Q: The target is a winged helix DNA-binding protein from Clostridium botulinum: MESHIFLKDIAKGLNNISWDILSMLKANEKLSYGNIKDKLNISQNKVSKELARLEGALLIDSKRDEVDARVYVFTLTENGFKILDNK

The starting nanobody, numbered sequentially along its chain, is: QVQLVESGGGLVQAGDSLRLSCAASGRTDSIEYMAWFRQAPGKEREFVAAIFWSDGDTYYADSVRGRFTISKDNAKNTVNLRMNSLKSEDTAIYYCAANVVFDDDDSGPGIMKKYWGQGTQVTVSS

Co-folded model of the target and the binder:
Amino acid sequence: MESHIFLKDIAKGLNNISWDILSMLKANEKLSYGNIKDKLNISQNKVSKELARLEGALLIDSKRDEVDARVYVFTLTENGFKILDNK
Amino acid sequence: QVQLVESGGGLVQAGDSLRLSCAASGRTDSIEYMAWFRQAPGKEREFVAAIFWSDGDTYYADSVRGRFTISKDNAKNTVNLRMNSLKSEDTAIYYCAANVVFDDDDSGPGIMKKYWGQGTQVTVSS
């Protein structure tokens, strides 16, 4: 698959909140939902929707926290890093 | 504190349609969105679709967009996944998930918790 061509199509569908989340995950290896919400200062619903959008686009992953398995943390995928590099 | 039960899986032929259902019970007033994930043999679990409980907004993985439809029935606390034009690549165990975001201690309103169903097998033969 030609990842940079496919990523350009995905990038057209992203909004400012999308890019902010991707950038903060690049700067911080992993962040919890609460970390992301605190940095964005927007409604809980908007944060949750953007995280679902990015997960559906395969740009981020969610995983259980090693200390508290009820909590999920987010990281960039390989495509998440690439889409930021091609921005 | 949220229990999820999937149903509707089975063996079908390529090109067929199938409808999965997920019934939620317990503390369902805390659910922000429900989602379907799937896991094929030897692969990581992957996102399929999500629906937000309050407003019905939907999100799809690109691999299923246009073929799958997620919907909800608020009266029954049920989420459905209608899968059209099934392909052998859609063969997987399909899991329902409920994402809950609330503060149940002093940590504040930023904790996300995900609850999972037991999964339902979908097998698509050529």

A: Every structure and binding outcome here is computed rather than measured.

Q: The binder's Phe102, in CDR3, has no steady target contact. Would you expect F102Y to help engagement?

A: No, predicted engagement seems unaffected. Tyrosine only grazes the target's Gln44, so its hydroxyl probably adds little.

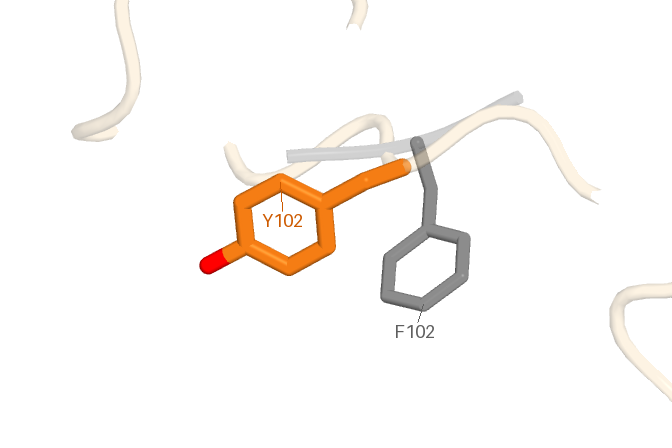
F102Y, with no target residue near enough to draw; close-ups show old side chains gray, new ones orange and target residues blue. Here and below, any dashes link polar atoms that lie close in one sampled model; the text follows the consensus of the predictions, so the two can differ.

Q: The binder's Phe52, in CDR2, packs against the target's Ser48, Lys49 and Ala52. In CDR3, Pro109 brushes the target's Tyr33 and Lys37, and Gly110 forms a backbone hydrogen bond with its Gly34. With F52K, P109N and G110R together, which way would predicted binding move?

A: Sharply downward, most likely, and no reliable pose emerges. New positive charges near the target's lysines may be repelled, but no single substitution can be blamed.

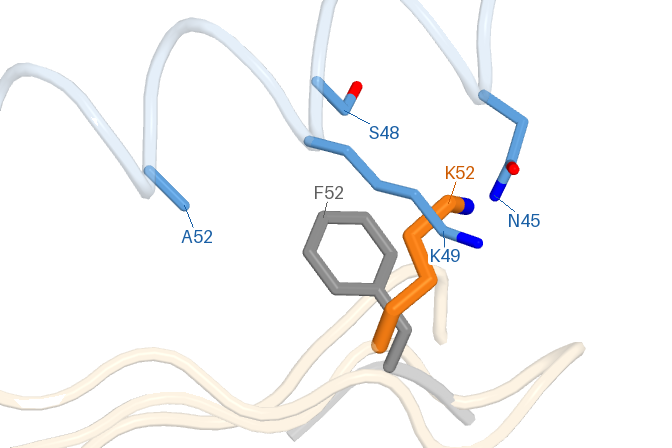
F52K laid onto the earlier pose, beside target Ser48, Lys49 and Ala52.

Q: The binder's Asp55, in CDR2, forms a salt bridge with the target's Lys49. How would you classify D55G?

A: Affinity-reducing, by prediction. The binder's placement becomes uncertain, plausibly because glycine removes the charge pairing and loosens the loop.

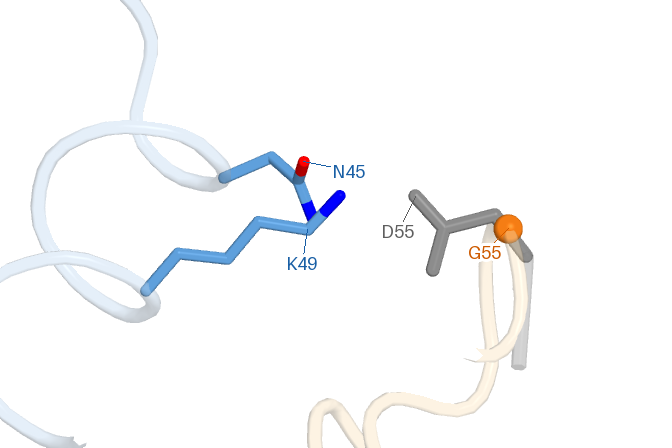
D55G laid onto the earlier pose, near target Asn45 and Lys49.

Q: The binder's Met112, in CDR3, rests against the target's Tyr33 and Phe74 and hydrogen-bonds to Tyr72, backbone to backbone. Would M112N be expected to raise or lower binding?

A: Lower it greatly, the predictions suggest, leaving no dependable pose. Short, polar asparagine is probably a poor filler for this aromatic patch.

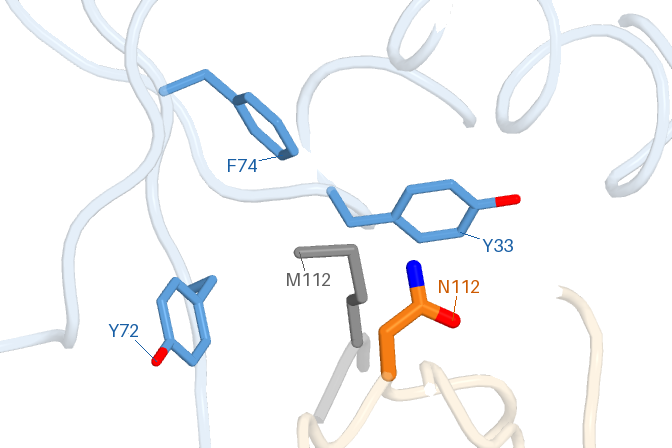
M112N laid onto the earlier pose, by target Tyr33, Tyr72 and Phe74.

Q: The binder's Glu32, in CDR1, touches and hydrogen-bonds to the target's Ser48. Does E32N leave predicted binding intact?

A: No, it impairs predicted binding, and the pose becomes doubtful. Asparagine can also hydrogen-bond, so the lost charge may matter, though the contacts don't settle that.

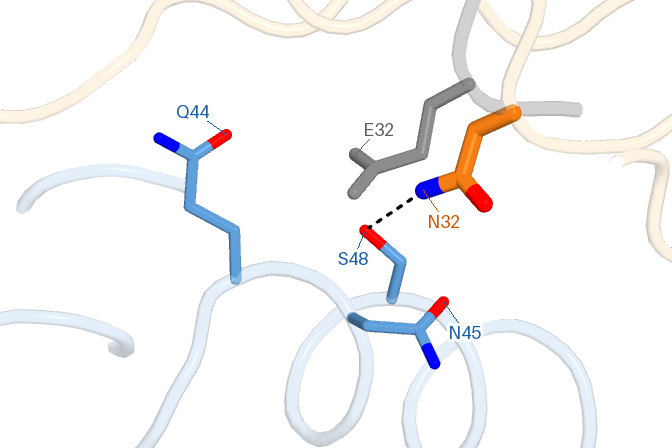
E32N near target Gln44, Asn45 and Ser48.

Q: The binder's Lys113, in CDR3, lies against the target's Arg70, which is also positive. Should K113Q help engagement?

A: Predicted engagement stays about the same. Glutamine hydrogen-bonds to Arg70's backbone, while the binder's Glu32 loses its packing against target Ser48. The repulsion was perhaps mild.

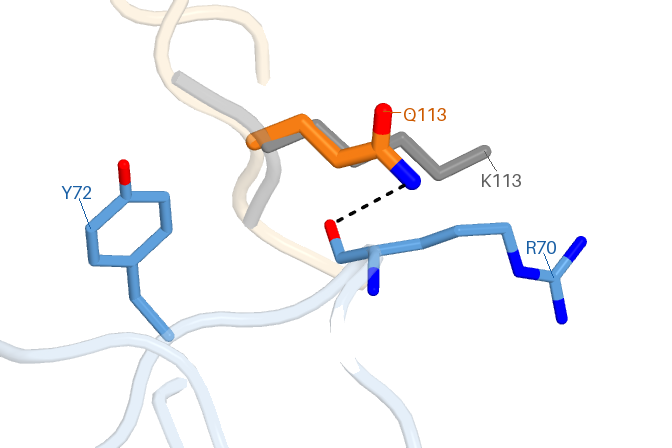
K113Q beside target Arg70 and Tyr72.

Q: The binder's Ile111, in CDR3, only skims the target's Tyr33 and Val71. If the working design acquires I111N, where does modelled binding go?

A: Probably nowhere; the prediction stays flat. Asparagine meets the target's Gln44 and hydrogen-bonds to Ser48 in a shifted pose. The binder's Tyr33 gains contacts while its Phe47 and Phe52 lose some, so the changes may cancel.

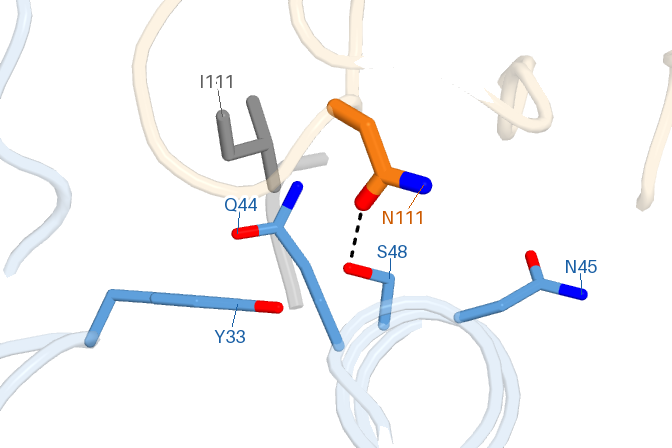
I111N near target Tyr33, Gln44 and Ser48, with the old binder laid onto the new pose.

Q: The binder's Tyr59, in CDR2, leans on the target's Lys49 and Arg53. Is Y59H predicted to be affinity-enhancing, affinity-reducing or neutral?

A: Neutral, as modelled. The smaller ring hardly reaches those residues or target Ala52, suggesting that this packing contributes little.

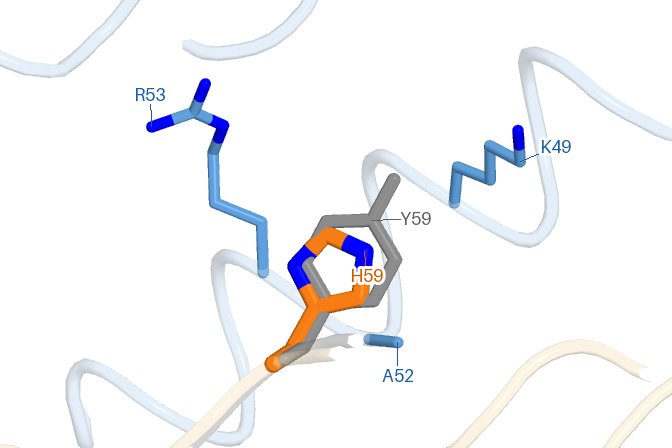
Y59H near target Lys49, Ala52 and Arg53.

Q: Back at the binder's Lys113, against target Arg70, would the charge reversal K113E be predicted to raise or lower binding?

A: Neither, most likely. Glutamate makes only glancing contact with Arg70 and forms no salt bridge. Positive, neutral and negative residues fare alike, so charge seems unimportant here.

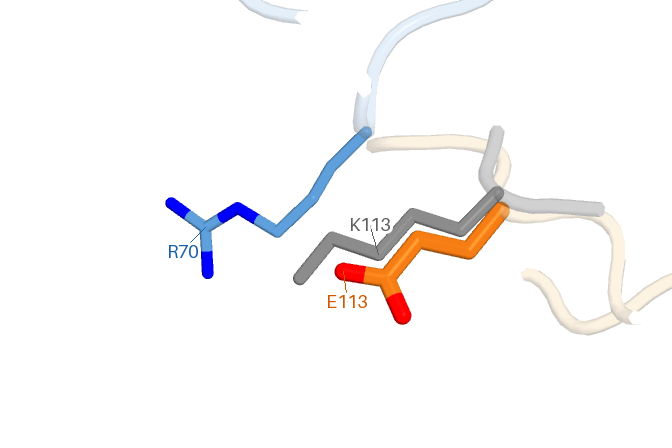
K113E beside target Arg70.

Q: The binder's own Tyr33, in CDR1, lightly touches the target's Ser48 and Ala52. Does Y33M leave computed binding intact?

A: Yes, predicted binding is essentially untouched. Methionine just brushes Ala52, apparently exchanging one marginal contact for another.

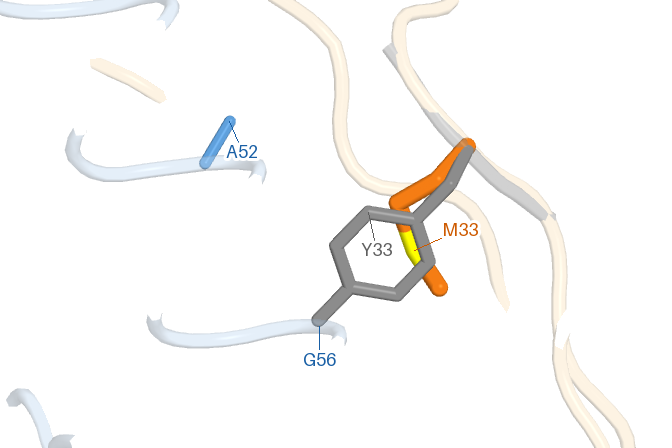
Y33M near target Ala52 and Gly56, with the old binder laid onto the new pose.

Q: The binder still has Glu32 bonded to target Ser48, Tyr33 grazing Ser48 and Ala52, and Met112 on the aromatic patch. Would you expect E32D, Y33I and M112W together to help?

A: Yes, they are predicted to help, and this becomes the working design. In a shifted pose, Asp32 keeps the hydrogen bond and Ile33 packs against Ser48 and Ala52. Trp112 gives up the backbone bond but spreads across the target's Tyr33, Ser62, Tyr72 and Phe74. Better surface coverage may explain the gain, though this design cannot apportion credit.

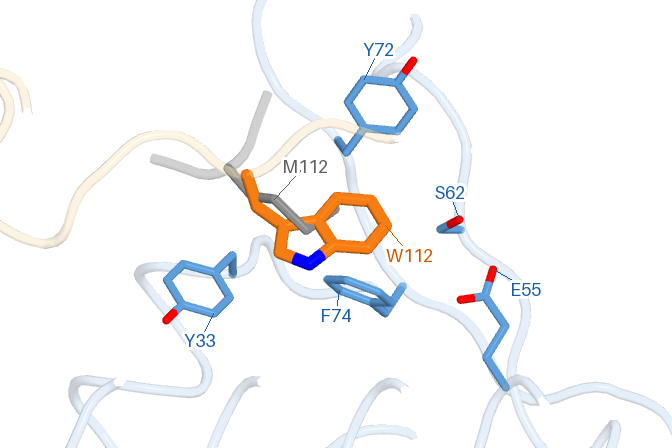
M112W among target Tyr33, Ser62, Tyr72 and Phe74.

Q: The binder's Pro109 now sits against the target's Gly34. Which direction would P109N move modelled binding?

A: Upward, by prediction, and it is carried forward. Asparagine contacts the target's Gly34 and Lys37, hydrogen-bonding to Gly34's backbone and to Asp38. Its amide offers bonds that proline cannot, which probably helps. This substitution belonged to an earlier losing trio, showing how little a group reveals about each member.

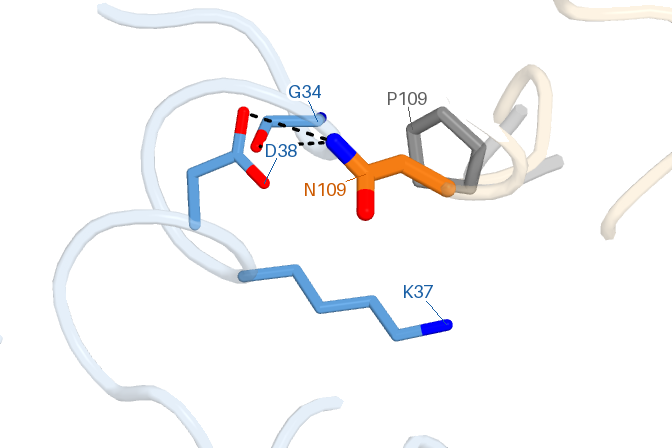
P109N beside target Gly34, Lys37 and Asp38.

Q: The binder's Ser54, in CDR2, grazes target Asn45, and Gly108, in CDR3, grazes Lys37. Lys113 now hydrogen-bonds to target Arg70's backbone and packs against Tyr72. How would you classify S54A, G108S and K113P together?

A: Strongly affinity-reducing in the prediction, with no trustworthy pose. Proline restricts the backbone and lacks an amide hydrogen, so it might distort the loop beside Trp112, but the other substitutions could also contribute.

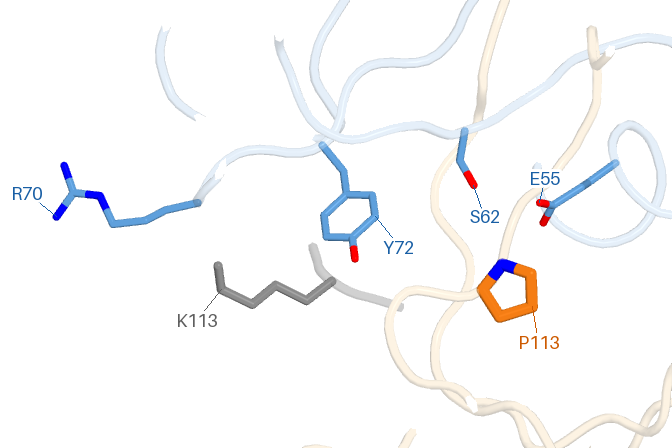
K113P laid onto the earlier pose, near target Glu55, Ser62, Arg70 and Tyr72.

Q: The binder's Trp112 covers target Tyr33, Ser62, Tyr72 and Phe74. Would reverting it alone, W112M, be expected to raise or lower binding?

A: Lower it, by prediction, so tryptophan stays. Methionine regains the backbone bond to Tyr72 but misses Ser62. The pose shifts, and the binder's Asn109 loses its bond to target Asp38. This isolates a benefit from tryptophan, probably through its broad ring.

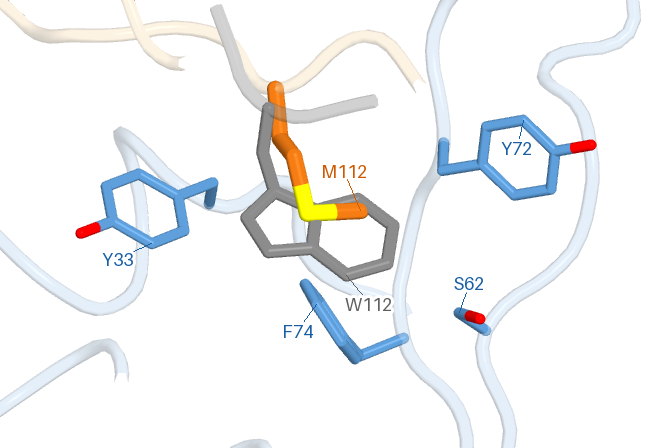
W112M among target Tyr33, Ser62, Tyr72 and Phe74.

Q: The binder's Gly110 now scarcely touches the target's Tyr33. Does G110L leave modelled binding intact?

A: Yes, and predicted binding improves, making this the working design. Leucine nestles against the target's Tyr33, Lys37 and Gln44, apparently filling space that glycine leaves empty. That seems to outweigh the hydrogen bonds lost between binder Asn109 and target Asp38, and between binder Lys113 and target Arg70.

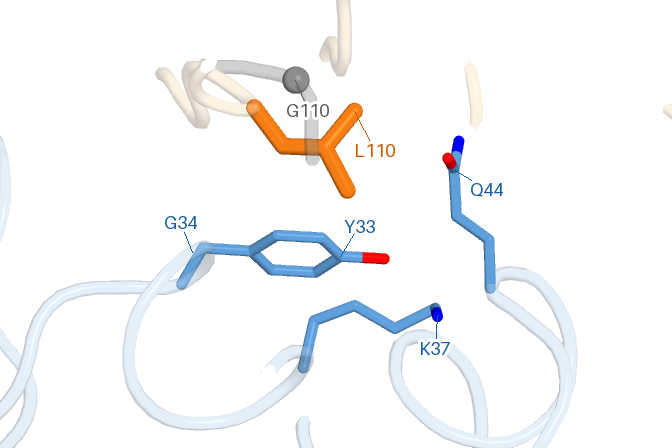
G110L among target Tyr33, Gly34, Lys37 and Gln44.

Q: The binder's Phe102 still lacks a steady target contact. Would F102Y help in this setting?

A: No, modelled engagement again seems unaffected. Tyrosine finds no lasting partner either, which probably explains the indifference.

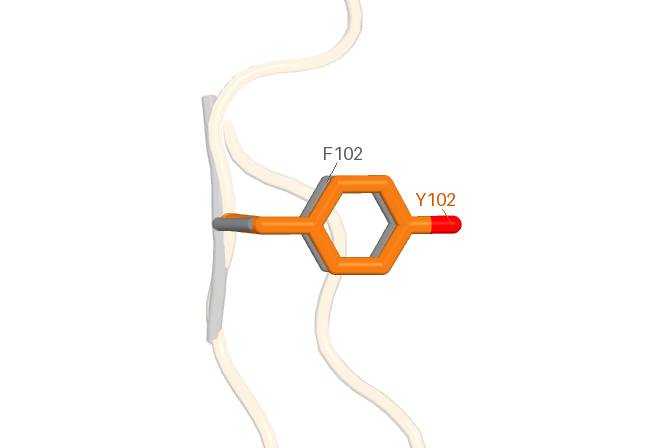
F102Y, with no target residue close enough to draw.

Q: The binder's Phe52 packs against target Lys49 and Ala52. With F52Y, which way would predicted binding move?

A: It probably stays flat, and phenylalanine is retained. Tyrosine keeps the Lys49 contact while losing Ala52, so either ring appears adequate.

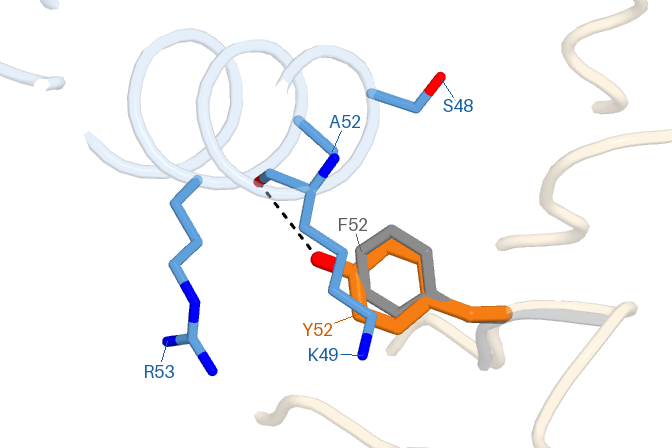
F52Y beside target Ser48, Lys49, Ala52 and Arg53.

Q: The binder's Asp32 hydrogen-bonds to target Ser48, Phe52 rests on Lys49 and Ala52, and Asp55 pairs with Lys49. How would you classify D32S, F52Y and D55F together?

A: Heavily affinity-reducing, as computed, and no convincing pose remains. F52Y alone is tolerated, so suspicion falls on removing the acids. That fits the earlier losses at both positions, without separating their effects.

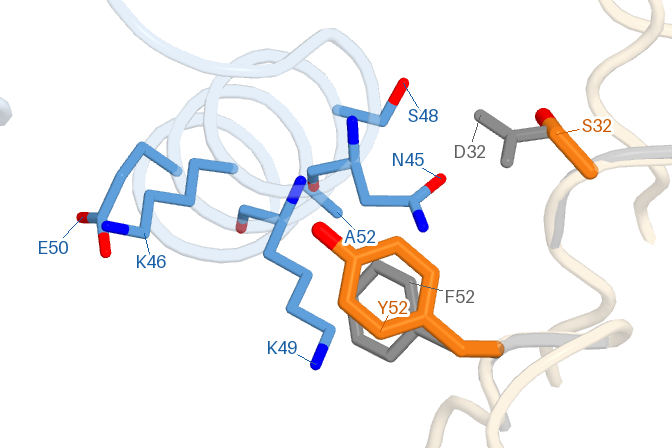
F52Y and D32S laid onto the earlier pose, near target Asn45, Ser48, Lys49 and Ala52.

Q: With Leu110 in place, the binder's Trp112 still spans target Tyr33, Ser62, Tyr72 and Phe74. Would W112M now be expected to raise or lower binding?

A: Lower it by a wide margin, the predictions say. Methionine again bonds to Tyr72's backbone and misses Ser62, while the binder's Lys113 and Lys114 rearrange their contacts with Tyr72. Tryptophan's bulk again seems important, though the contacts don't explain why the penalty is larger.

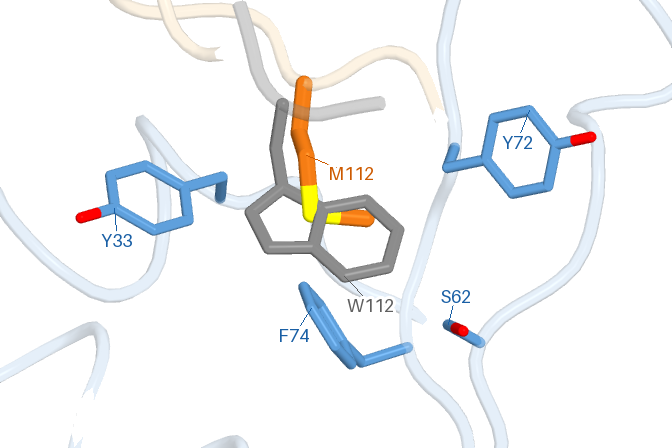
W112M beside target Tyr33, Ser62, Tyr72 and Phe74.

Q: Which design is best overall?

A: The one carrying E32D, Y33I, P109N, G110L and M112W. It is predicted to bind far better than the start, with a confidently modelled interface.

Its sequence is: QVQLVESGGGLVQAGDSLRLSCAASGRTDSIDIMAWFRQAPGKEREFVAAIFWSDGDTYYADSVRGRFTISKDNAKNTVNLRMNSLKSEDTAIYYCAANVVFDDDDSGNLIWKKYWGQGTQVTVSS

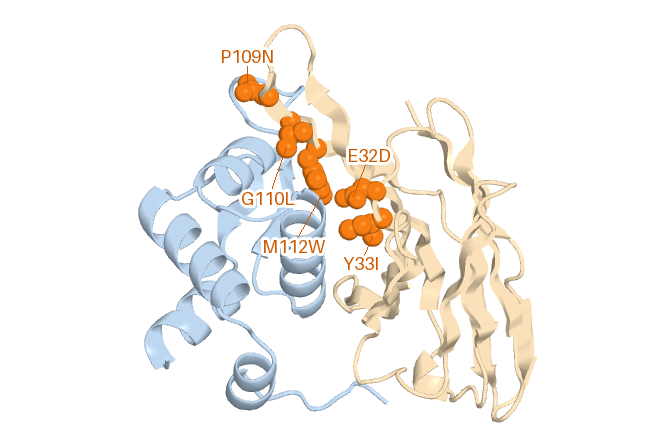
The final complex, target pale blue and binder pale orange, with side chains that differ from the start as orange spheres.

Q: What does this target want from a binder?

A: The predictions favor large hydrophobic side chains in CDR3, around the target's Tyr33. At binder position 112, on the patch that includes target Tyr72 and Phe74, tryptophan beats methionine, and asparagine fares badly. Leucine at 110 adds packing beside it. Asparagine at 109 helps before that leucine arrives, though its hydrogen bonds do not persist.

Along the target helix bearing Ser48 and Lys49, they favor acids at binder positions 32 and 55, with an aromatic ring at 52. The binder's Asp57 also pairs with target Lys49, and its Lys114 with target Glu55, but neither position is varied.

Binder positions 33, 59, 102, 111 and 113 tolerate the single substitutions tried, and changing the charge at 113 gains nothing. The predictions argue against removing the acids at 32 and 55 or shrinking residue 112. More tentatively, since these appear only in combinations, they discourage positive charges at 52 and 110 and proline at 113.